Side-chain replacements in a minibinder against a Sutterellaceae helix-turn-helix regulator

The target is a helix-turn-helix transcriptional regulator from Sutterellaceae, and the sequence used may represent one domain of the protein.

Target sequence: MLTQVQLTHPLEMLKQRADRIIEVRFKEKNLKLTDIAQELGVSVRYLSEAYKHAGTTALKALMQHRLQRANVMLREGHCRGMSIKEISSMTGFACLSHFSRAFKEEYGLTPTEARTEEILV

Starting binder, 65 residues: SREEERRRLLRLLAQLRRNVAEFIRQAERQAGEYGGMDPRHIRLMFEFFARQLEAIQRAFREVDQ

Computed backbone of the complex, before any changes:
Amino acid sequence: MLTQVQLTHPLEMLKQRADRIIEVRFKEKNLKLTDIAQELGVSVRYLSEAYKHAGTTALKALMQHRLQRANVMLREGHCRGMSIKEISSMTGFACLSHFSRAFKEEYGLTPTEARTEEILV
Amino acid sequence: SREEERRRLLRLLAQLRRNVAEFIRQAERQAGEYGGMDPRHIRLMFEFFARQLEAIQRAFREVDQ
């Protein structure tokens, strides 16, 4: 059926490629928008247009990916021996206080609170 | 009906033409800003068109059923 066929908009496709780079490189503390654009061979303006088309920014997408990965690590049993600072560093945050604030804004809990919760909220 | 499916396919082709035109405009702007066409951007462009063509081919085979 033709209803299953969708043609991806050019900006959406560019964003999908940039998102894959984020998935691979999110741990790099110094990863910048210019690095993502350079890997794709496009200008920063074009890359920014792609994320704007989706109603977001590349930096927001990077932050959200890092927080998602940190949330998974905080809840995994084999990561309980890791400090909150270590998890923050391993998911690409350079500053623990920024990590803690961003995490609470995203999930409504501090990282410490999320680690001590046994029931997913 | 076959006529409804034909019109839908024609709309997909029109959408592809618009997407190609948009990509060309971005590539021209990009070349002006970037100082030429980057091989990685060229690859991205061809991958994009290949996927669009595959989607249309899939839709065309379904209509022939």

The site comprises two stretches of the target. One runs from the N-terminus to Arg17 and includes the nonpolar Val5, Leu7, Pro10 and Met13. The other covers the Gly41 to Ser43 loop and the following helix, which carries Arg45, Tyr46 and Glu49. The binder faces them with two helices and a connecting loop.

All structures and outcomes are computed rather than measured, each effect coming from a comparison of predicted interfaces. Every round starts from the best design so far, and its replacements are kept only if the variant outperforms that design.

Round 1. L12M/I56M performs on a par with the starting design in silico. On binder helix 1, Met12 keeps the leucine's contact with target Leu7 and adds Val5. On helix 2, Met56 rests against target Leu7, which the isoleucine only grazes. The extra nonpolar contact brings no clear benefit, and neither replacement is kept.

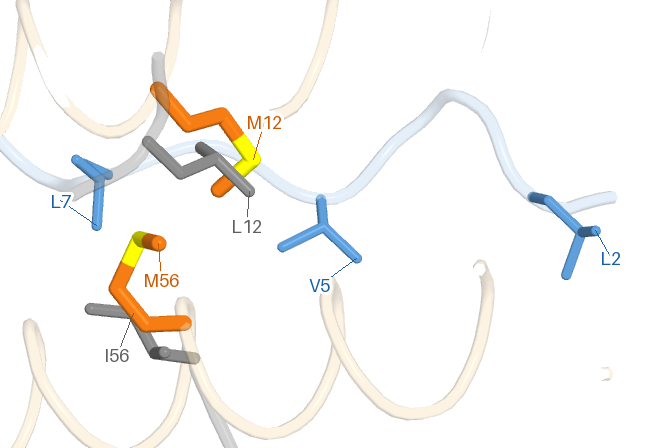
L12M/I56M beside target Leu2, Val5 and Leu7, with old side chains in gray, new ones in orange and target residues in blue. In every panel, a dashed line is a polar contact in that particular model; only those that persist from model to model count as bonds in the text.

Round 2. F23L/R40Y underperforms the starting design. Beforehand, Phe23 on binder helix 1 lies against target Pro10, while Arg40 on helix 2 touches target Gly41 and hydrogen-bonds to the backbone of Gln38. The variant cannot be placed reliably on the target, so its contacts are unknown, and this round does not separate the two replacements.

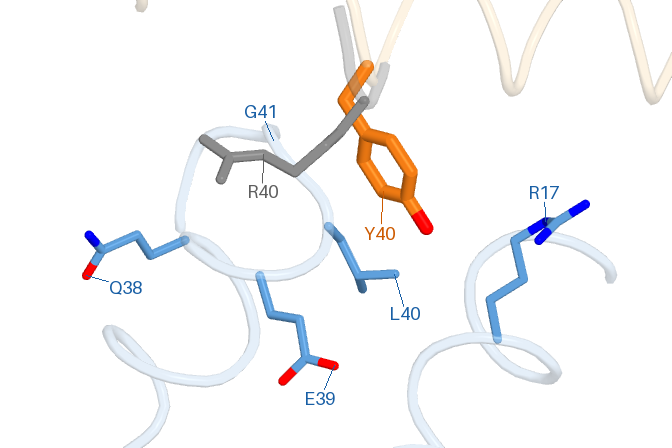
R40Y with target Arg17 and Gln38 to Gly41.

Round 3. Q30H underperforms in silico. Gln30, on binder helix 1, hydrogen-bonds to the backbone of target Gly41 and Ser43 and to the Ser43 side chain, and also contacts Val42. A histidine ring may be unable to reproduce these bonds, but the variant yields no dependable pose in which to check. The starting design stands.

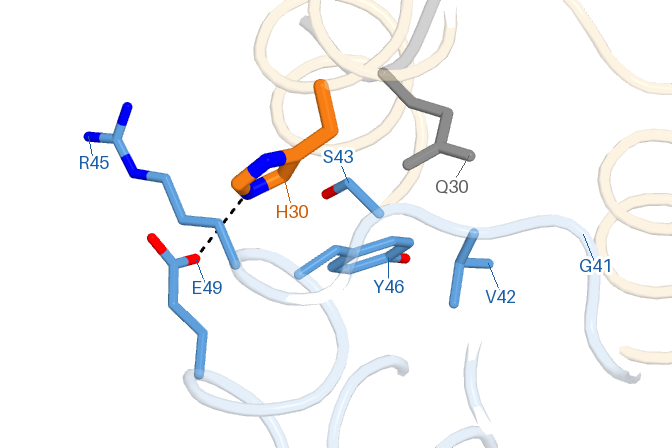
Q30H with target Gly41 to Ser43, Arg45, Tyr46 and Glu49.

Round 4. D38S outperforms the starting design and becomes the best design so far. Both residues, in the binder loop, sit against target Gly41, but serine adds a hydrogen bond between the two backbones. Binder Met37 gains contact with target Tyr46 and binder His41 bonds to target Arg17, although binder Asn19 and Gln30 each lose a bond to the target backbone. A small, neutral side chain plausibly lets the two loops fit more closely.

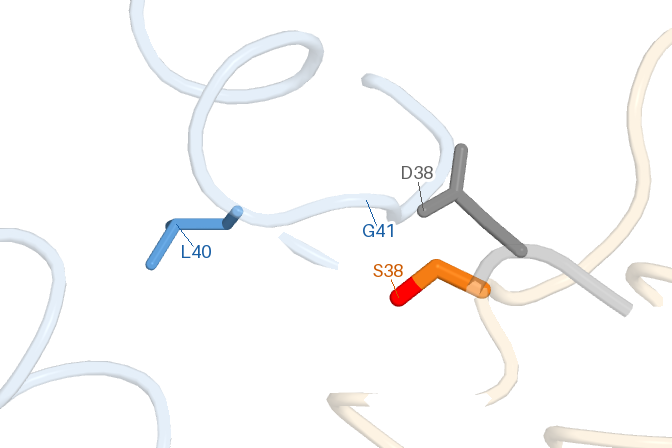
D38S beside target Leu40 and Gly41.

Round 5. E33R/E62L underperforms the best design so far by a wide margin. Glu33, in the binder loop, hydrogen-bonds to target Ser43 and forms a salt bridge with Arg45, whereas arginine finds no lasting partner. Leu62, on helix 2, reaches target Met1, where the glutamate has no stable contact. Charge reversal near target Arg45 is the likelier cause, although the replacements are not tested separately.

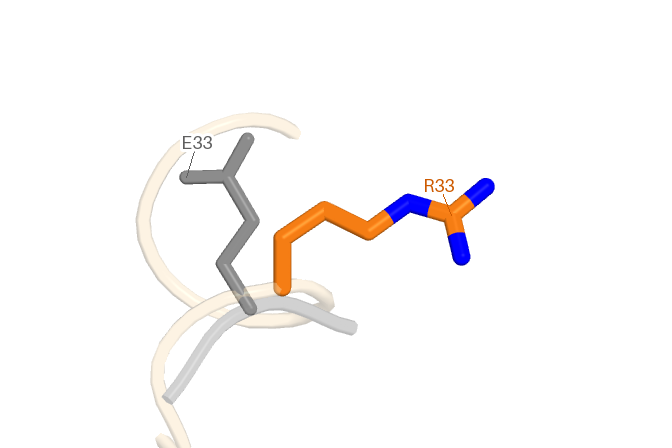
E33R, with the old binder superimposed on the new pose and no target residue near enough to draw.

Round 6. Q26N/Q30H outperforms in silico, and both replacements are carried forward. On binder helix 1, Asn26 retains the contact with target Tyr46. His30 gives up the glutamine's bonds to target Ser43, lying instead against Arg45 and Tyr46 and hydrogen-bonding to Glu49. Binder Glu33 also gains packing against target Ser43 and Arg45. Since Q30H alone underperforms in round 3, its effect appears to depend on context: the shorter residue at 26, the serine now at 38, or both may help accommodate the ring.

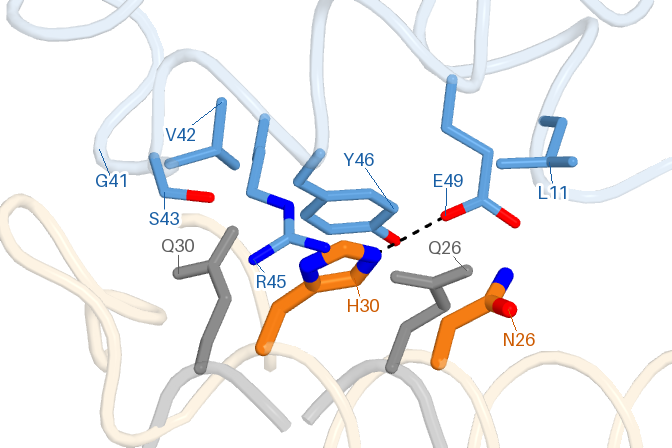
Q26N/Q30H with target Leu11, Gly41 to Ser43, Arg45, Tyr46 and Glu49.

Round 7. F23L, now on its own, underperforms severely. Binder Phe23 contacts target Pro10, and with leucine there is again no trustworthy model of the complex. Aromatic rings stack well on proline, which suggests that the smaller, branched leucine is a poor substitute despite being hydrophobic. This replacement could also account for the result of round 2.

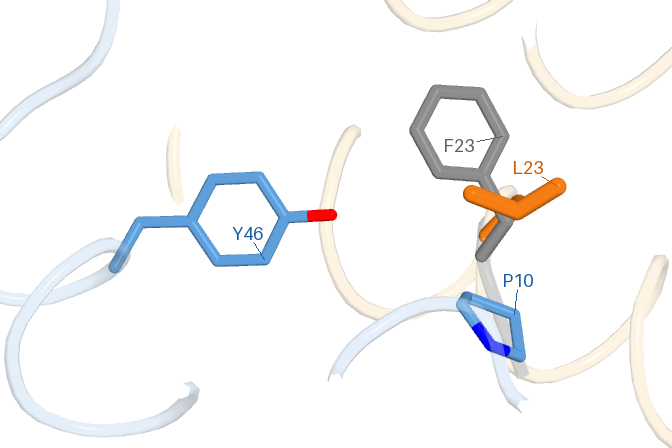
F23L with target Pro10 and Tyr46.

Round 8. L12E makes no appreciable difference and is not kept. Binder Leu12 touches target Val5 and Leu7, while glutamate retains only Leu7. Contact with target Val5 also passes from binder Ala55 to Ile56. Together with round 1, this suggests that position 12 tolerates quite different side chains.

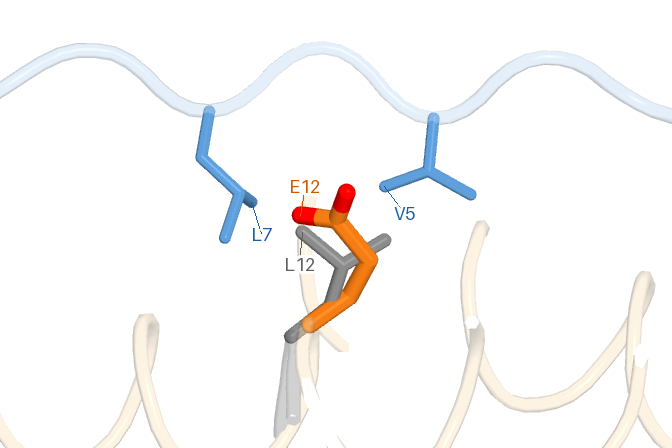
L12E beside target Val5 and Leu7.

Round 9. With R40D, the variant is level with the best design so far, and arginine stays. At this stage binder Arg40 only brushes target Glu39, and aspartate makes no persistent contact. Indifference to a charge reversal fits a position at the edge of the interface.

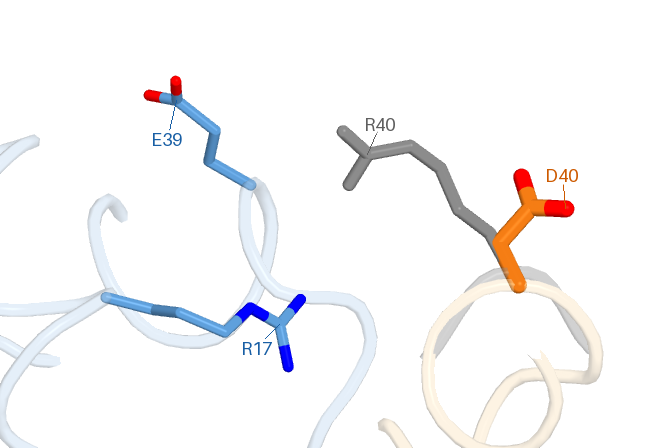
R40D with target Arg17 and Glu39.

Round 10. E22D/N26H neither outperforms nor underperforms. On binder helix 1, position 22 exchanges packing against target Pro10 for a hydrogen bond to His9. Binder His26 keeps the contact with target Tyr46, hydrogen-bonds to it and reaches Leu11, while binder His41 loses its own bond to that tyrosine. Gains and losses may cancel, and the pair is set aside.

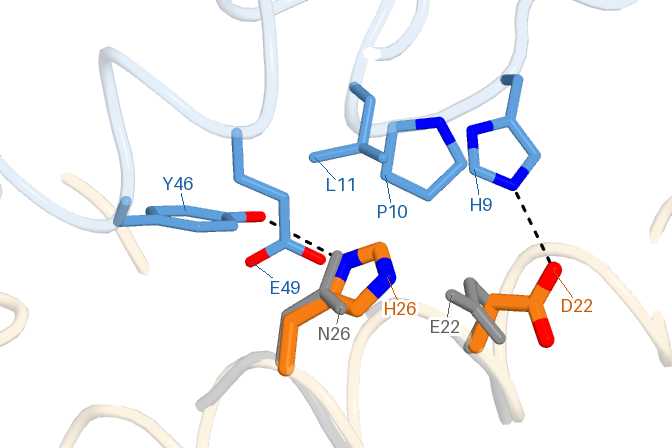
E22D/N26H with target His9, Pro10, Leu11, Tyr46 and Glu49.

Round 11. E22V/G36Q underperforms heavily in silico. Binder Glu22 rests on target Pro10, but valine scarcely reaches it or His9. In the binder loop, Gly36 forms a backbone hydrogen bond with target Ser43, whereas glutamine merely skims Gly41. Binder Glu33 and Ser38 also each lose a bond to the target loop. Glycine may permit a backbone shape that supports this whole network, though a contribution from E22V cannot be excluded.

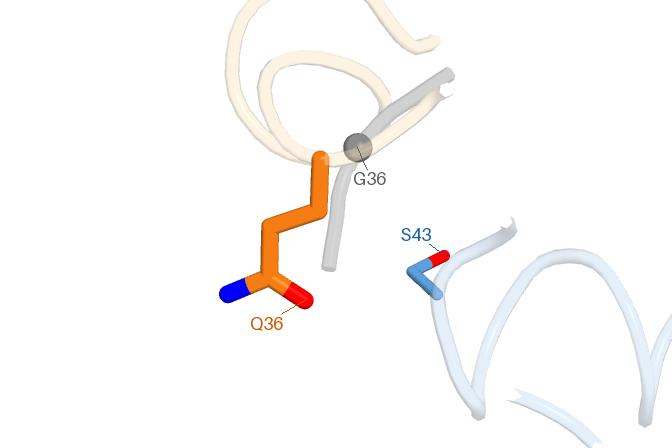
G36Q with target Ser43.

Round 12. M45F underperforms the best design so far. Met45, on binder helix 2, lies against target Pro10 and Met13, and phenylalanine keeps both while adding Leu14. The contacts do not explain the decline. One possibility is that a flexible chain fits this space better than a rigid ring.

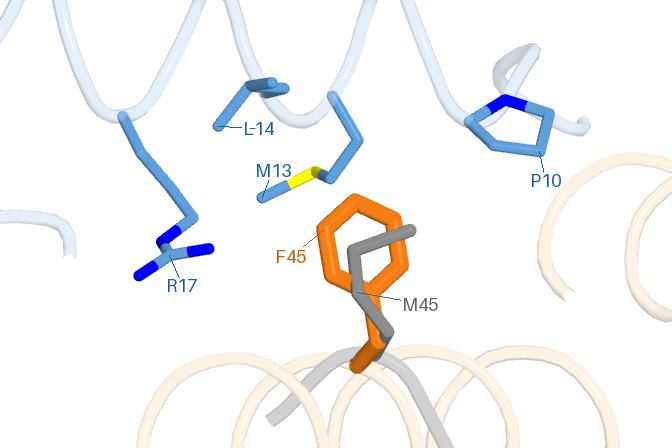
M45F with target Pro10, Met13, Leu14 and Arg17.

Round 13. H41F leaves performance essentially unchanged and is not retained. His41, on binder helix 2, hydrogen-bonds to target Arg17 and Tyr46 and packs against Val42 and Tyr46. Phenylalanine loses the bonds, preserves the packing and adds target Leu14. Elsewhere, binder Glu5 and Arg8 gain bonds to the backbone of target Thr3, while binder Glu22 and Phe23 lose contact with target Pro10. The new contacts appear to offset those lost.

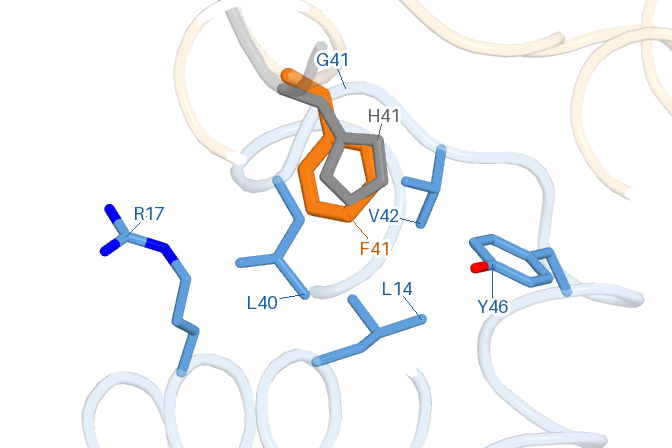
H41F with target Leu14, Arg17, Leu40 to Val42 and Tyr46.

Round 14. N26L outperforms the best design so far and is carried forward. Binder Asn26 contacts only target Tyr46, whereas leucine spans Leu11 and Tyr46. Binder Asn19 and Gln52 also regain hydrogen bonds to the backbone of target Thr8. Histidine reaches the same two residues in round 10, alongside E22D, without a gain, so the benefit may lie in leucine's shape and nonpolar character more than in its reach.

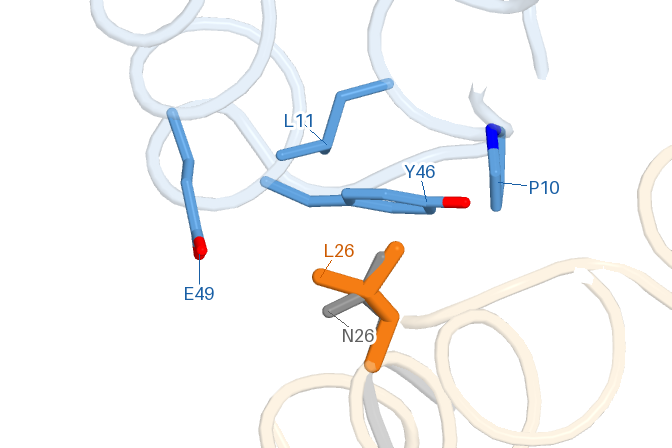
N26L with target Pro10, Leu11, Tyr46 and Glu49.

Round 15. E33V underperforms by a large margin. Valine can form neither the glutamate's hydrogen bond to target Ser43 nor its salt bridge with Arg45, and it has no stable contact. Binder Gly36 and Ser38 lose their backbone bonds to the target loop, and binder Met37 leaves target Tyr46. New contacts with target Leu7 and Gln38 do not compensate. With round 5, this suggests that Glu33 holds the binder loop against the target.

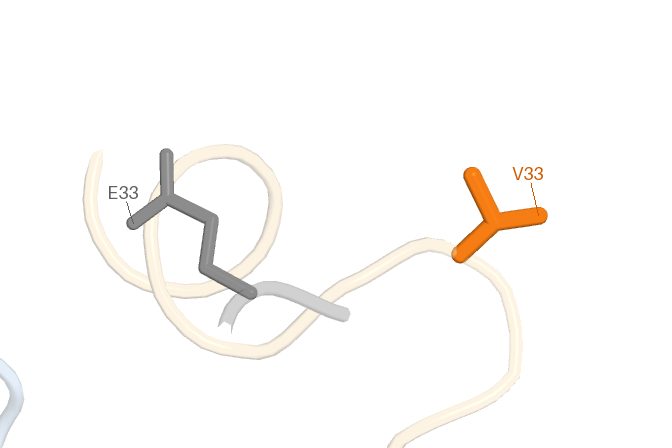
E33V, with the old binder overlaid on the new pose and no target residue within drawing distance.

Round 16. F48E roughly matches the best design so far and is not kept. Phe48, on binder helix 2, touches target Thr8 and Met13, while glutamate retains only Met13. Nearby, binder Phe49 shifts from target Pro10 to Met13, binder Leu44 meets target Arg17, and binder Gln52 loses its bond to target Thr8. The interface seems able to rearrange around the missing ring.

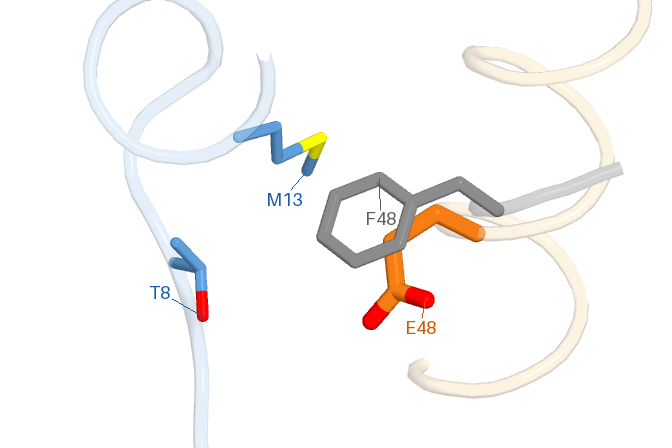
F48E beside target Thr8 and Met13.

Round 17. F49M underperforms in silico, so phenylalanine stays. Both side chains, on binder helix 2, contact target Pro10, leaving no evident explanation in the contacts. As at position 23, an aromatic face may suit the proline better than a nonaromatic chain.

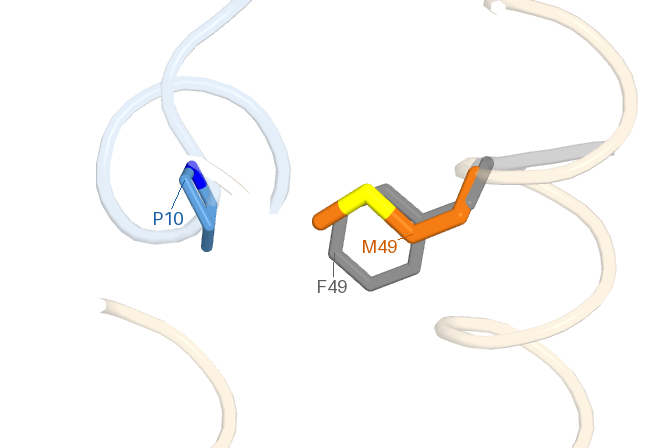
F49M beside target Pro10.

The best design overall is that of round 14, which carries Q26L/Q30H/D38S relative to the start. It far outperforms the starting design in silico, and its interface is predicted with confidence.

Final sequence: SREEERRRLLRLLAQLRRNVAEFIRLAERHAGEYGGMSPRHIRLMFEFFARQLEAIQRAFREVDQ

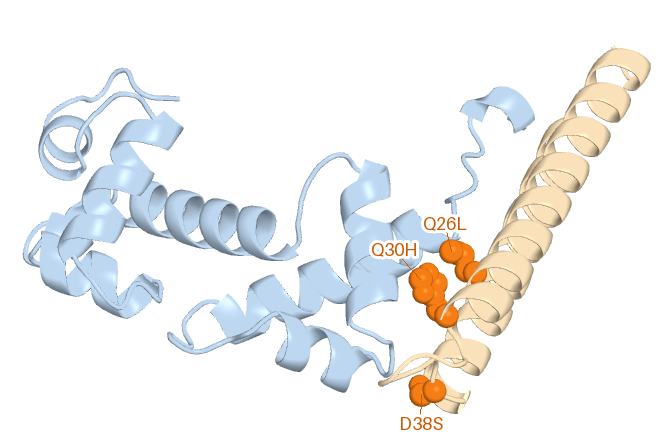
The whole final complex, with the target in pale blue, the binder in pale orange and side chains that differ from the start as orange spheres.

The predictions favor a binder whose loop pairs closely with target Gly41 to Ser43. This involves glutamate at binder position 33 to engage target Ser43 and Arg45, a small neutral serine at 38, and probably glycine at 36. On helix 1, they favor leucine at 26 against target Leu11 and Tyr46. Histidine at 30 suits target Arg45, Tyr46 and Glu49, although it is favored only in company with the changes at 26 and 38. Around target Pro10, the preferred binder residues are aromatic at 23 and 49, with methionine at 45.

Binder positions 12, 40 and 48 accept an acidic residue with little predicted effect, and 41 accepts either histidine or phenylalanine. The changes to avoid are loss of the carboxylate at 33, loss of the ring at 23 or 49, phenylalanine at 45 and, less certainly, a side chain at 36 or valine at 22.